Engineer: The target is the RNA-binding protein EDD69_11650, possibly just one domain of it.

Its sequence is: MSYEKVSQAEKIVVGTKQTVRALKEGKVQEVVVAEDADPAIVDKVISLANENNIPVLKVDSMKKLGKVCGIQVGAATVGIIR

The starting minibinder, 73 residues long, is: DKELEEIREDVRDQLLEFGGYEKDKKEFIFNVRFLMLFKGRFLRAFVRARMTRDSKGEIEVDILNMRVYPDNQ

Computed backbone of the complex, before any changes:
Amino acid sequence: MSYEKVSQAEKIVVGTKQTVRALKEGKVQEVVVAEDADPAIVDKVISLANENNIPVLKVDSMKKLGKVCGIQVGAATVGIIR
Amino acid sequence: DKELEEIREDVRDQLLEFGGYEKDKKEFIFNVRFLMLFKGRFLRAFVRARMTRDSKGEIEVDILNMRVYPDNQ
């Protein structure tokens, strides 16, 4: 499951800005996005990942994604770092 | 110094994203630990912050405490 990929990853960045930056620098192995996030928040990161042939995995909840990342807030986007 | 202020601004931008996800709250204090990419290198940030939201939904974040370290390997 995609939540497990996040929790088991050695290195992740959390957040749309950090994930976009990491994608542009070629550091990202996979992207995880939450389906309940506002499309305006995640559309750019999804497009950039696709342009770079980076898999985009979907999870259903920003709240759960944030919890898996160990933060006290939700998360819309996570970049799993190579 | 100047680099620390740049890092602080990057941290603030990230905190605004985090705080914006808590739409039901007008004010709360939170702690986050996260990896950030800064000028081609990874930094690990440990931040305590306050988010406030006004009646129009505009948010502000205040960094209460911040420690930033190089992420080794």
């Amino acid at each position: 499951m995609s939540y497990e990929k996040v929790s088991q990853a050695e290195k992740i960045v959390v957040g749309t800005k950090q994930t976009v930056r990491a994608l542009k620098e070629g550091k990202v192995q996979e992207v995880v996005v939450a389906e309940d996030a506002d499309p305006a928040i995640v559309d750019k990161v999804i497009s950039l990942a696709n342009e770079n042939n980076i898999p985009v995995l979907k999870v259903d909840s920003m709240k759960k994604l944030g919890k898996v990342c160990g933060i006290q807030v939700g998360a819309a986007t996570v970049g799993i770092i190579r | 110094d100047k680099e620390l202020e740049e890092i602080r601004e990057d941290v603030r931008d990230q905190l605004l994203e985090f705080g914006g996800y808590e739409k039901d709250k007008k004010e709360f204090i939170f702690n986050v630990r996260f990896l950030m990419l800064f000028k081609g290198r990874f930094l690990r940030a440990f931040v305590r912050a306050r988010m406030t939201r006004d009646s129009k939904g505009e948010i502000e974040v205040d960094i209460l405490n911040m420690r930033v370290y190089p992420d080794n390997q």

Where does it sit?

Analyst: The site spans the target's Lys11 to Val14 strand, the helix carrying Thr16, Lys17, Gln18 and Arg21, and a loop from Gly70 to Ala76. All structures and outcomes here are computed, not measured. Each candidate alters the parent, the best binder so far, and its substitutions carry forward only if it ranks higher.

Engineer: What happens with glutamate in place of Asp10, lysine in place of Tyr21 and valine in place of Phe42?

Analyst: Computed binding goes down. On the binder's helix, Glu10 adds a salt bridge to target Lys17, but Lys21 keeps only target Gly74, losing Met62, Ala75 and Ala76. On the second strand, Val42 gives up packing against target Lys27 and Ile81. The lost packing may outweigh the added bridge.

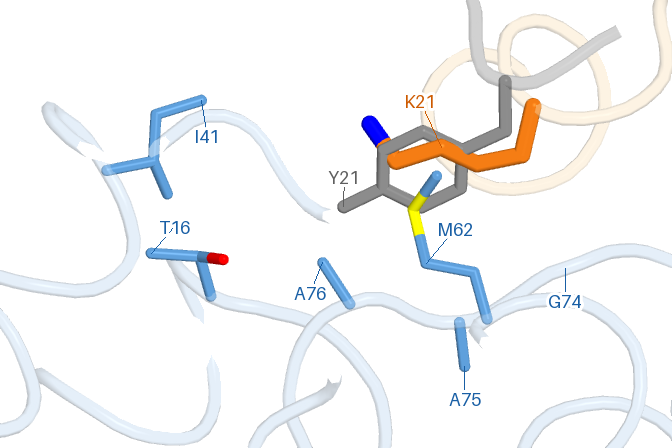
Lysine (orange) in place of Tyr21 (gray), with target Met62 and Gly74 to Ala76 (blue). These views use one predicted model apiece and draw its polar contacts as dashes; the text goes by what most predictions agree on, which may be fewer bonds.

Engineer: And arginine in place of Glu17, serine in place of Glu22 and arginine in place of Phe28?

Analyst: That candidate ranks lower. Glu17, on the binder's helix, hydrogen-bonds to target Thr16, including its backbone; arginine merely rests against target Lys17. A carboxylate plausibly suits the exposed amides where a helix begins. The other substitutions both remove packing against target Val73.

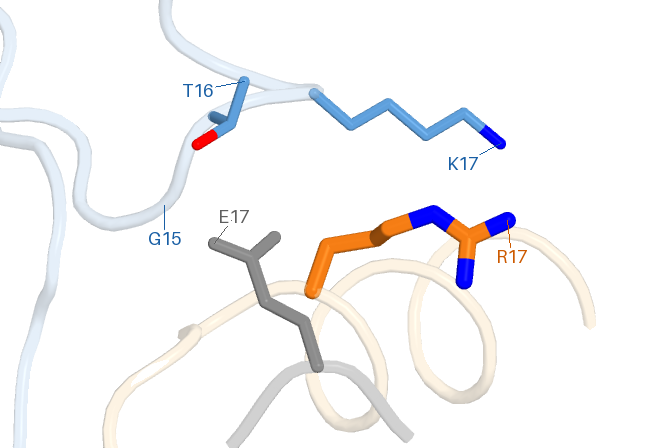
Arginine in place of Glu17, with target Gly15, Thr16 and Lys17.

Engineer: What about leucine in place of Gln14, glycine in place of Tyr21 and asparagine in place of Arg33?

Analyst: They are predicted to be tolerated, ranking about level, so the parent stays. Leu14 gains packing against target Gln18, Asn33 remains marginal, and Gly21 loses nearly all the tyrosine's contacts. The ring seems dispensable, unless leucine compensates.

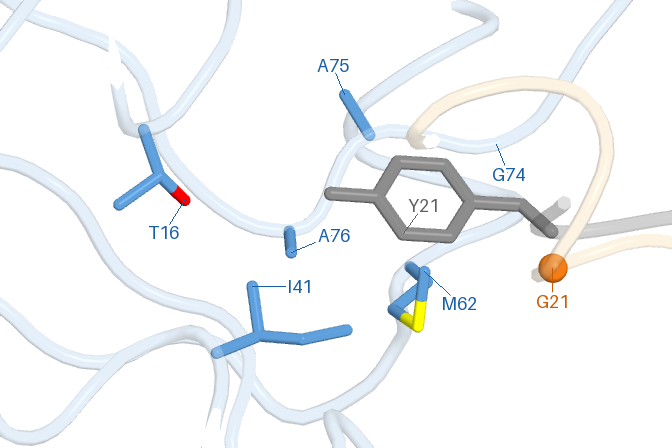
Glycine in place of Tyr21, with target Met62 and Gly74 to Ala76.

Engineer: Tyrosine in place of Asp10, leucine in place of Tyr21 and alanine in place of Leu37?

Analyst: This candidate is far less likely to bind, by the model, and has no reliable placement. In the parent, Asp10 pairs with target Arg21, while Leu37, on the first strand, lies against target Arg21, Ala22 and Glu25. Losing both charge and bulk may undermine that patch.

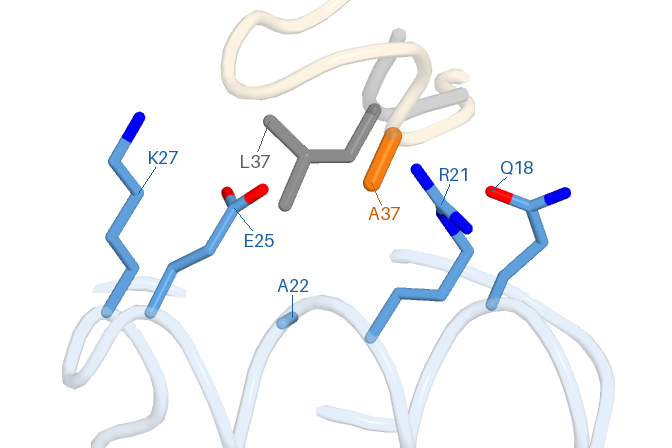
Alanine in place of Leu37, with target Arg21, Ala22 and Glu25.

Engineer: How about valine in place of Asp13 and threonine in place of Phe18?

Analyst: Computed binding goes down sharply, leaving the pose uncertain. Valine cannot reproduce Asp13's salt bridge to target Lys17, and small, polar threonine probably covers target Val14, Ile71 and Val73 less well than phenylalanine. Either helix substitution could be responsible.

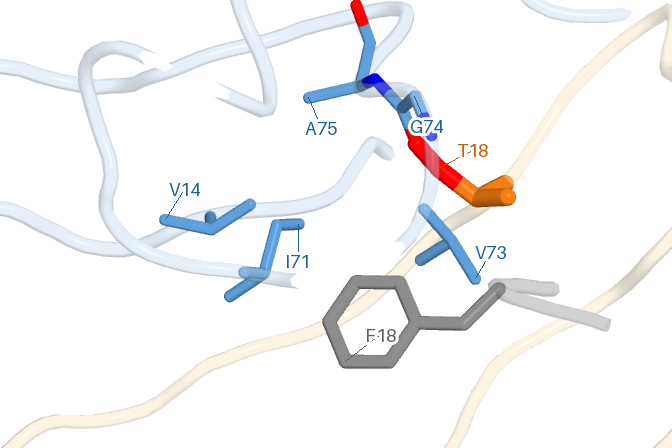
Threonine in place of Phe18, with target Val14, Ile71 and Val73.

Engineer: Asparagine in place of Asp13, with arginine in place of Leu37?

Analyst: The pair is predicted to be severely damaging, and no dependable pose emerges. Asparagine removes the charge facing target Lys17, while arginine would put a positive charge near target Arg21. Both plausibly suit this basic stretch poorly.

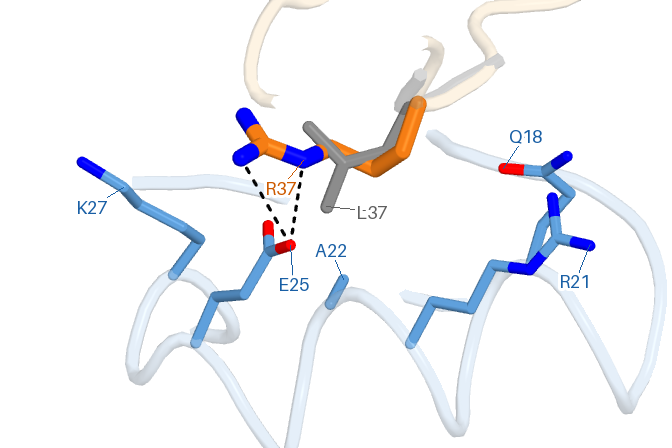
Arginine in place of Leu37, with target Gln18, Arg21 and Glu25.

Engineer: What does leucine in place of both Asp10 and Phe42 do?

Analyst: It is predicted to diminish binding. Leu10 loses the salt bridge to target Arg21, and Leu42 only grazes the surface, where phenylalanine packs against target Lys27 and Ile81. Binder Asp71 also loses its bridge to target Lys11. Charge and reach may both matter.

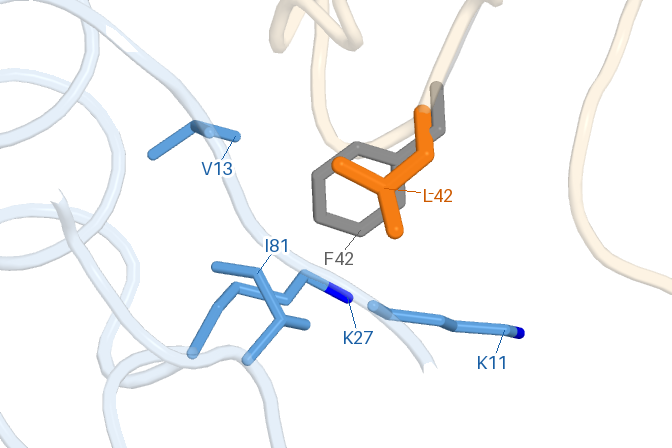
Leucine in place of Phe42, with target Lys11, Val13, Lys27 and Ile81.

Engineer: Glycine in place of Leu37 and histidine in place of Gly40?

Analyst: The candidate ranks lower, with a pose too uncertain to read. Gly37 has no side chain to lay against the target helix and may loosen the backbone that bonds to target Gln18 and Arg21. Histidine might also strain the binder's loop.

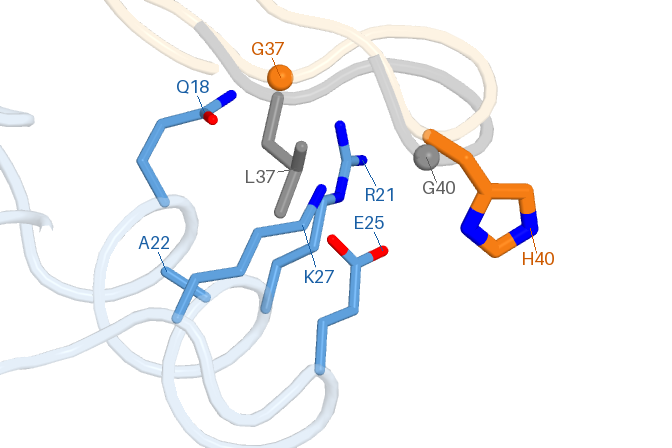
Glycine in place of Leu37 and histidine in place of Gly40, with target Arg21, Glu25 and Lys27.

Engineer: And leucine in place of Phe18, with alanine in place of both Gly19 and Val47?

Analyst: Computed binding goes up, making this the parent. Leu18 keeps target Ile71 and Val73 but loses Val14, and neither alanine makes a steady target contact. These contacts don't explain the gain, though Ala19 may stabilize the binder's helix.

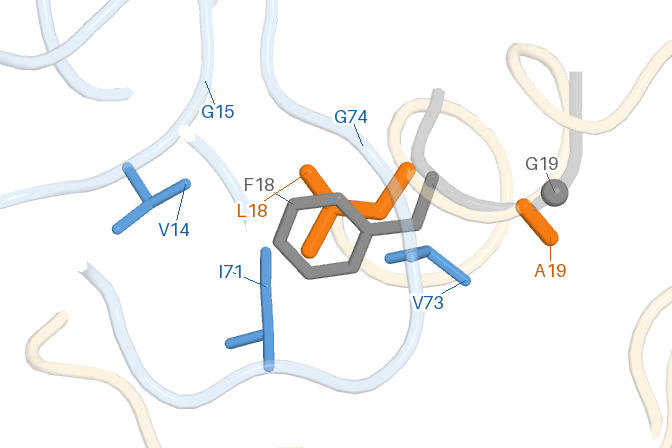
Leucine in place of Phe18 and alanine in place of Gly19, with target Val14, Ile71 and Val73.

Engineer: Aspartate in place of Glu17 and glycine in place of Leu35?

Analyst: That is predicted to be damaging. Asp17 retains a bond to the target's Thr16 backbone but loses the one to Lys17 and its packing, suggesting that length matters alongside charge. Gly35 scarcely meets the target strand, where leucine covers Lys11, Ile12 and Val13.

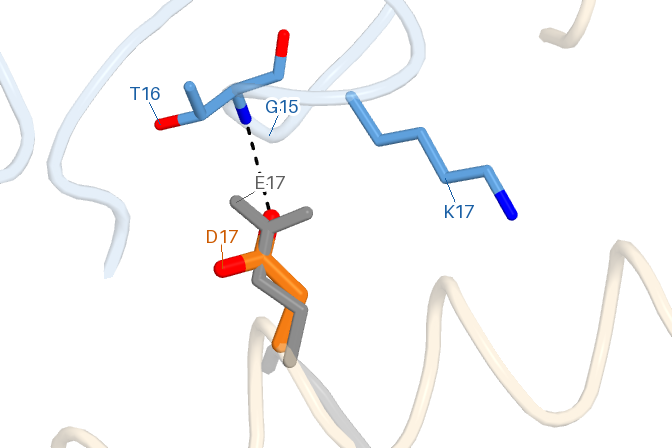
Aspartate in place of Glu17, with target Gly15, Thr16 and Lys17.

Engineer: What about glutamate in place of Gln14, and phenylalanine in place of both Leu18 and Met36?

Analyst: By the model, it is less likely to bind. Phe18 regains target Val14 and Phe36 packs against target Gln18. However, Glu14 trades a hydrogen bond to the target's Val14 backbone for one to Gln18, and binder Glu17 loses its bond to target Lys17. That rearrangement may be the cost.

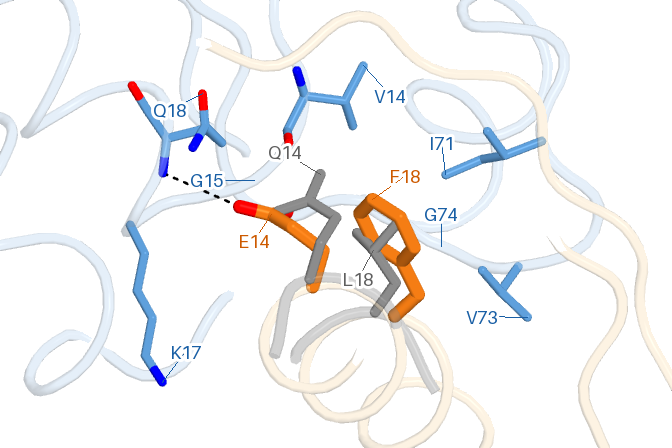
Phenylalanine in place of Leu18 and glutamate in place of Gln14, with target Val14, Gln18 and Ile71.

Engineer: Leucine in place of Glu17, valine in place of Phe30 and arginine in place of Met36?

Analyst: This candidate ranks far lower and cannot be placed with confidence. Leucine cannot make glutamate's hydrogen bonds, and valine offers target Val73 less surface than Phe30 does. Both are plausible causes, though arginine may contribute.

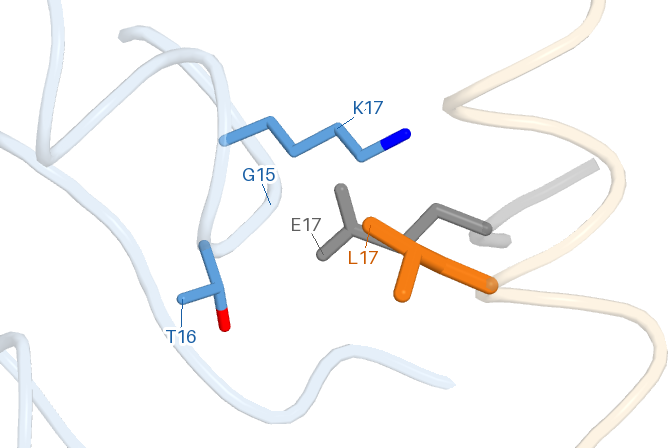
Leucine in place of Glu17, laid onto the parent's pose, with target Gly15, Thr16 and Lys17.

Engineer: How about glutamate in place of Asp10, asparagine in place of Tyr21 and arginine in place of Asn31?

Analyst: Together they are predicted to boost binding, and all carry forward. Glu10 keeps the bridge to target Arg21. Asn21 gives up much of the ring's packing but hydrogen-bonds to the target's Gly74 backbone, and Arg31, on the first strand, adds backbone-to-backbone pairing with target Gln72. Better hydrogen bonding to this loop may explain the gain.

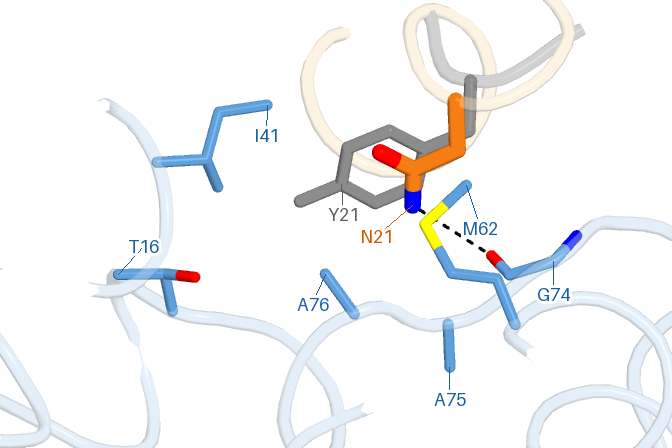
Asparagine in place of Tyr21, with target Met62 and Gly74 to Ala76.

Engineer: Serine in place of Asp1 and phenylalanine in place of Met36?

Analyst: The pair is predicted to be advantageous and joins the parent. Position 1 has no steady target contact either way. Phe36 lies against target Gln18, as methionine does in the outgoing parent; a flat ring may fit better, but its effect isn't isolated.

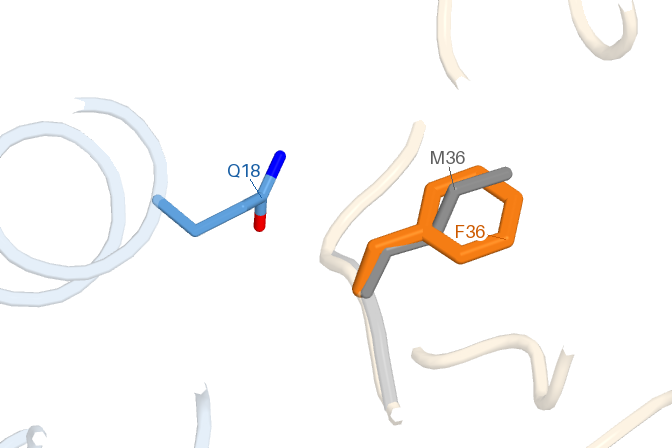
Phenylalanine in place of Met36, with target Gln18.

Engineer: Asparagine in place of Gln14, phenylalanine in place of Asn21 and arginine in place of Asn65?

Analyst: Computed binding goes down. Asn14 keeps the bond to target Val14, and position 65 stays off the interface. Phe21 reaches target Ile41, Met62, Ala75 and Ala76 but forfeits the Gly74 hydrogen bond, while binder Leu18 shifts off target Ile71.

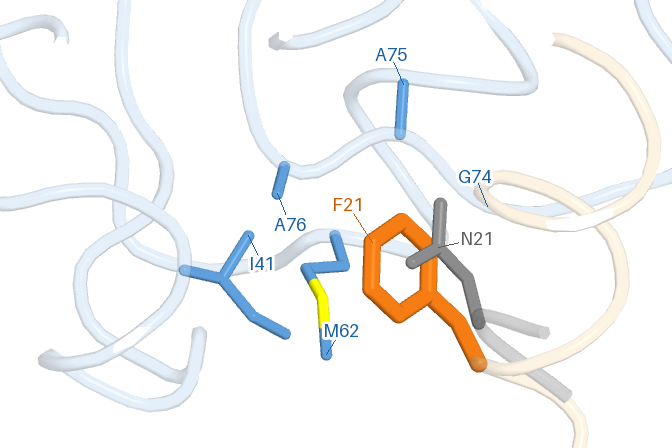
Phenylalanine in place of Asn21, with target Ile41, Met62, Ala75 and Ala76.

Engineer: And phenylalanine in place of Asn21 with isoleucine in place of Arg67?

Analyst: It ranks lower. Position 67, on the third strand, makes no steady target contact before or after. Phe21 again exchanges the bond to target Gly74 for hydrophobic packing.

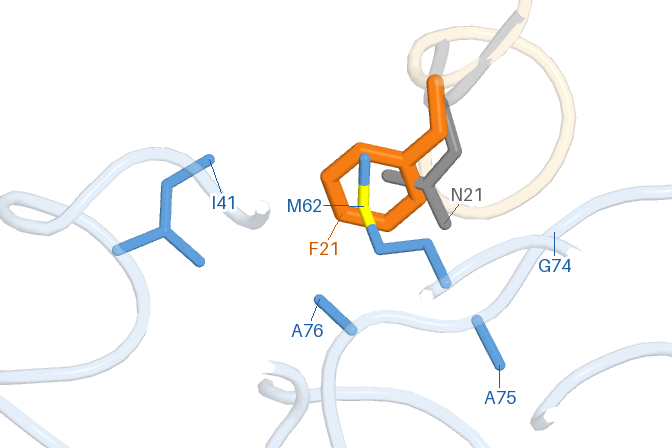
Phenylalanine in place of Asn21, with target Ile41, Met62 and Gly74.

Engineer: Phenylalanine in place of Asn21 with arginine in place of Tyr69?

Analyst: This too is predicted to diminish binding. Neither residue at 69 engages the target, and Phe21 makes the same trade. The repetition with different companions suggests that the hydrogen bond is worth more here than a ring's packing.

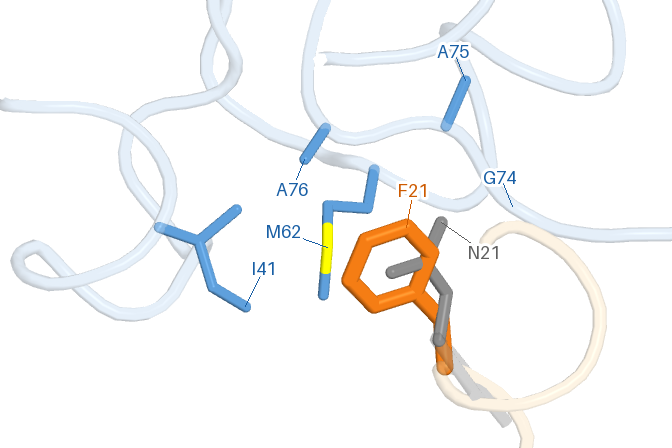
Phenylalanine in place of Asn21, with target Met62, Gly74 and Ala76.

Engineer: What about methionine in place of Phe28, lysine in place of Arg31 and phenylalanine in place of Leu37?

Analyst: The candidate is less likely to bind, by the model. Met28 still meets target Val73, and Lys31 retains the bonds to target Gln72. Phe37 keeps its backbone bonds but loses target Ala22 and Lys27, so a ring may fit there less snugly than leucine.

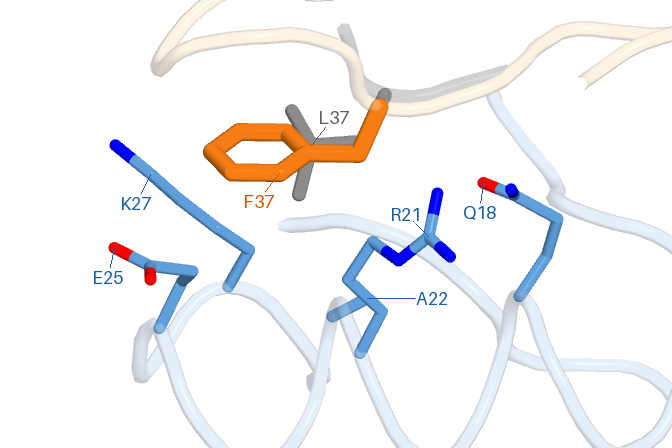
Phenylalanine in place of Leu37, with target Arg21, Ala22 and Lys27.

Engineer: Arginine in place of Leu18 and phenylalanine in place of Leu37?

Analyst: Computed binding goes down steeply, and no trustworthy pose remains. Leu18 rests against target Ile71, where a charge would probably be costly to bury. Phe37 allows a pose in the previous candidate, which points toward arginine without isolating it.

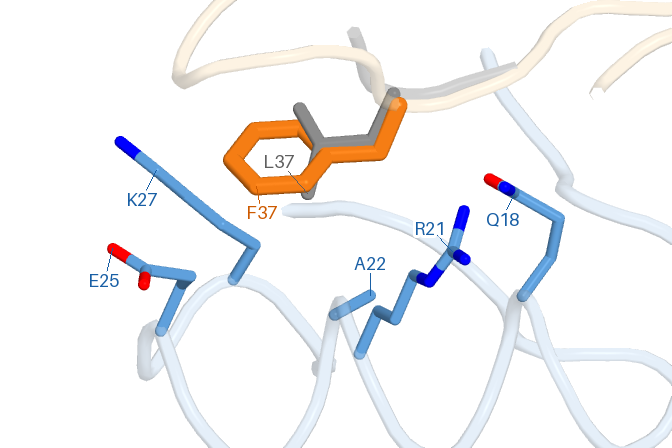
Phenylalanine in place of Leu37, with target Gln18, Arg21 and Glu25.

Engineer: Which design ranks highest overall?

Analyst: The one that adds Ser1, Glu10, Leu18, Ala19, Asn21, Arg31, Phe36 and Ala47 to the start. It ranks far higher than that design, and its predicted interface is confident.

Its sequence is: SKELEEIREEVRDQLLELAGNEKDKKEFIFRVRFLFLFKGRFLRAFARARMTRDSKGEIEVDILNMRVYPDNQ

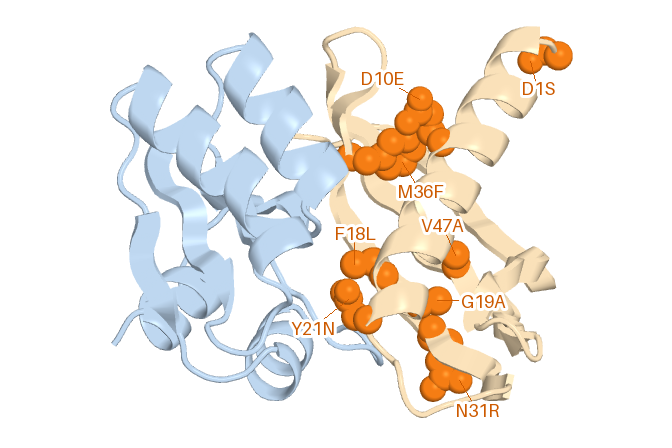
The final complex, with the target pale blue, the binder pale orange and side chains that differ from the start as orange spheres.

Engineer: So what does this target want from a binder?

Analyst: The predictions favor acidic residues at binder positions 10 and 13, facing target Arg21 and Lys17, and glutamate at 17 to reach the backbone where the target helix begins. They favor other bonds to the target's backbone too: from binder Gln14 to Val14, Asn21 to Gly74, and the main chain at 31 to Gln72.

Around these, they favor hydrophobic side chains that fit. Binder Leu18 and Val32 cover target Ile71, Phe28 and Phe30 cover target Val73, and Leu35 meets the target strand. Binder Phe36 and Leu37 lie along the target helix, with Phe42 against target Lys27 and Ile81.

They disfavor candidates that remove those acids, shorten Glu17, put polar or charged residues at 18, put phenylalanine at 21, shrink 35 or 42, or replace Leu37. Because every candidate combines substitutions, each single-position preference remains an inference.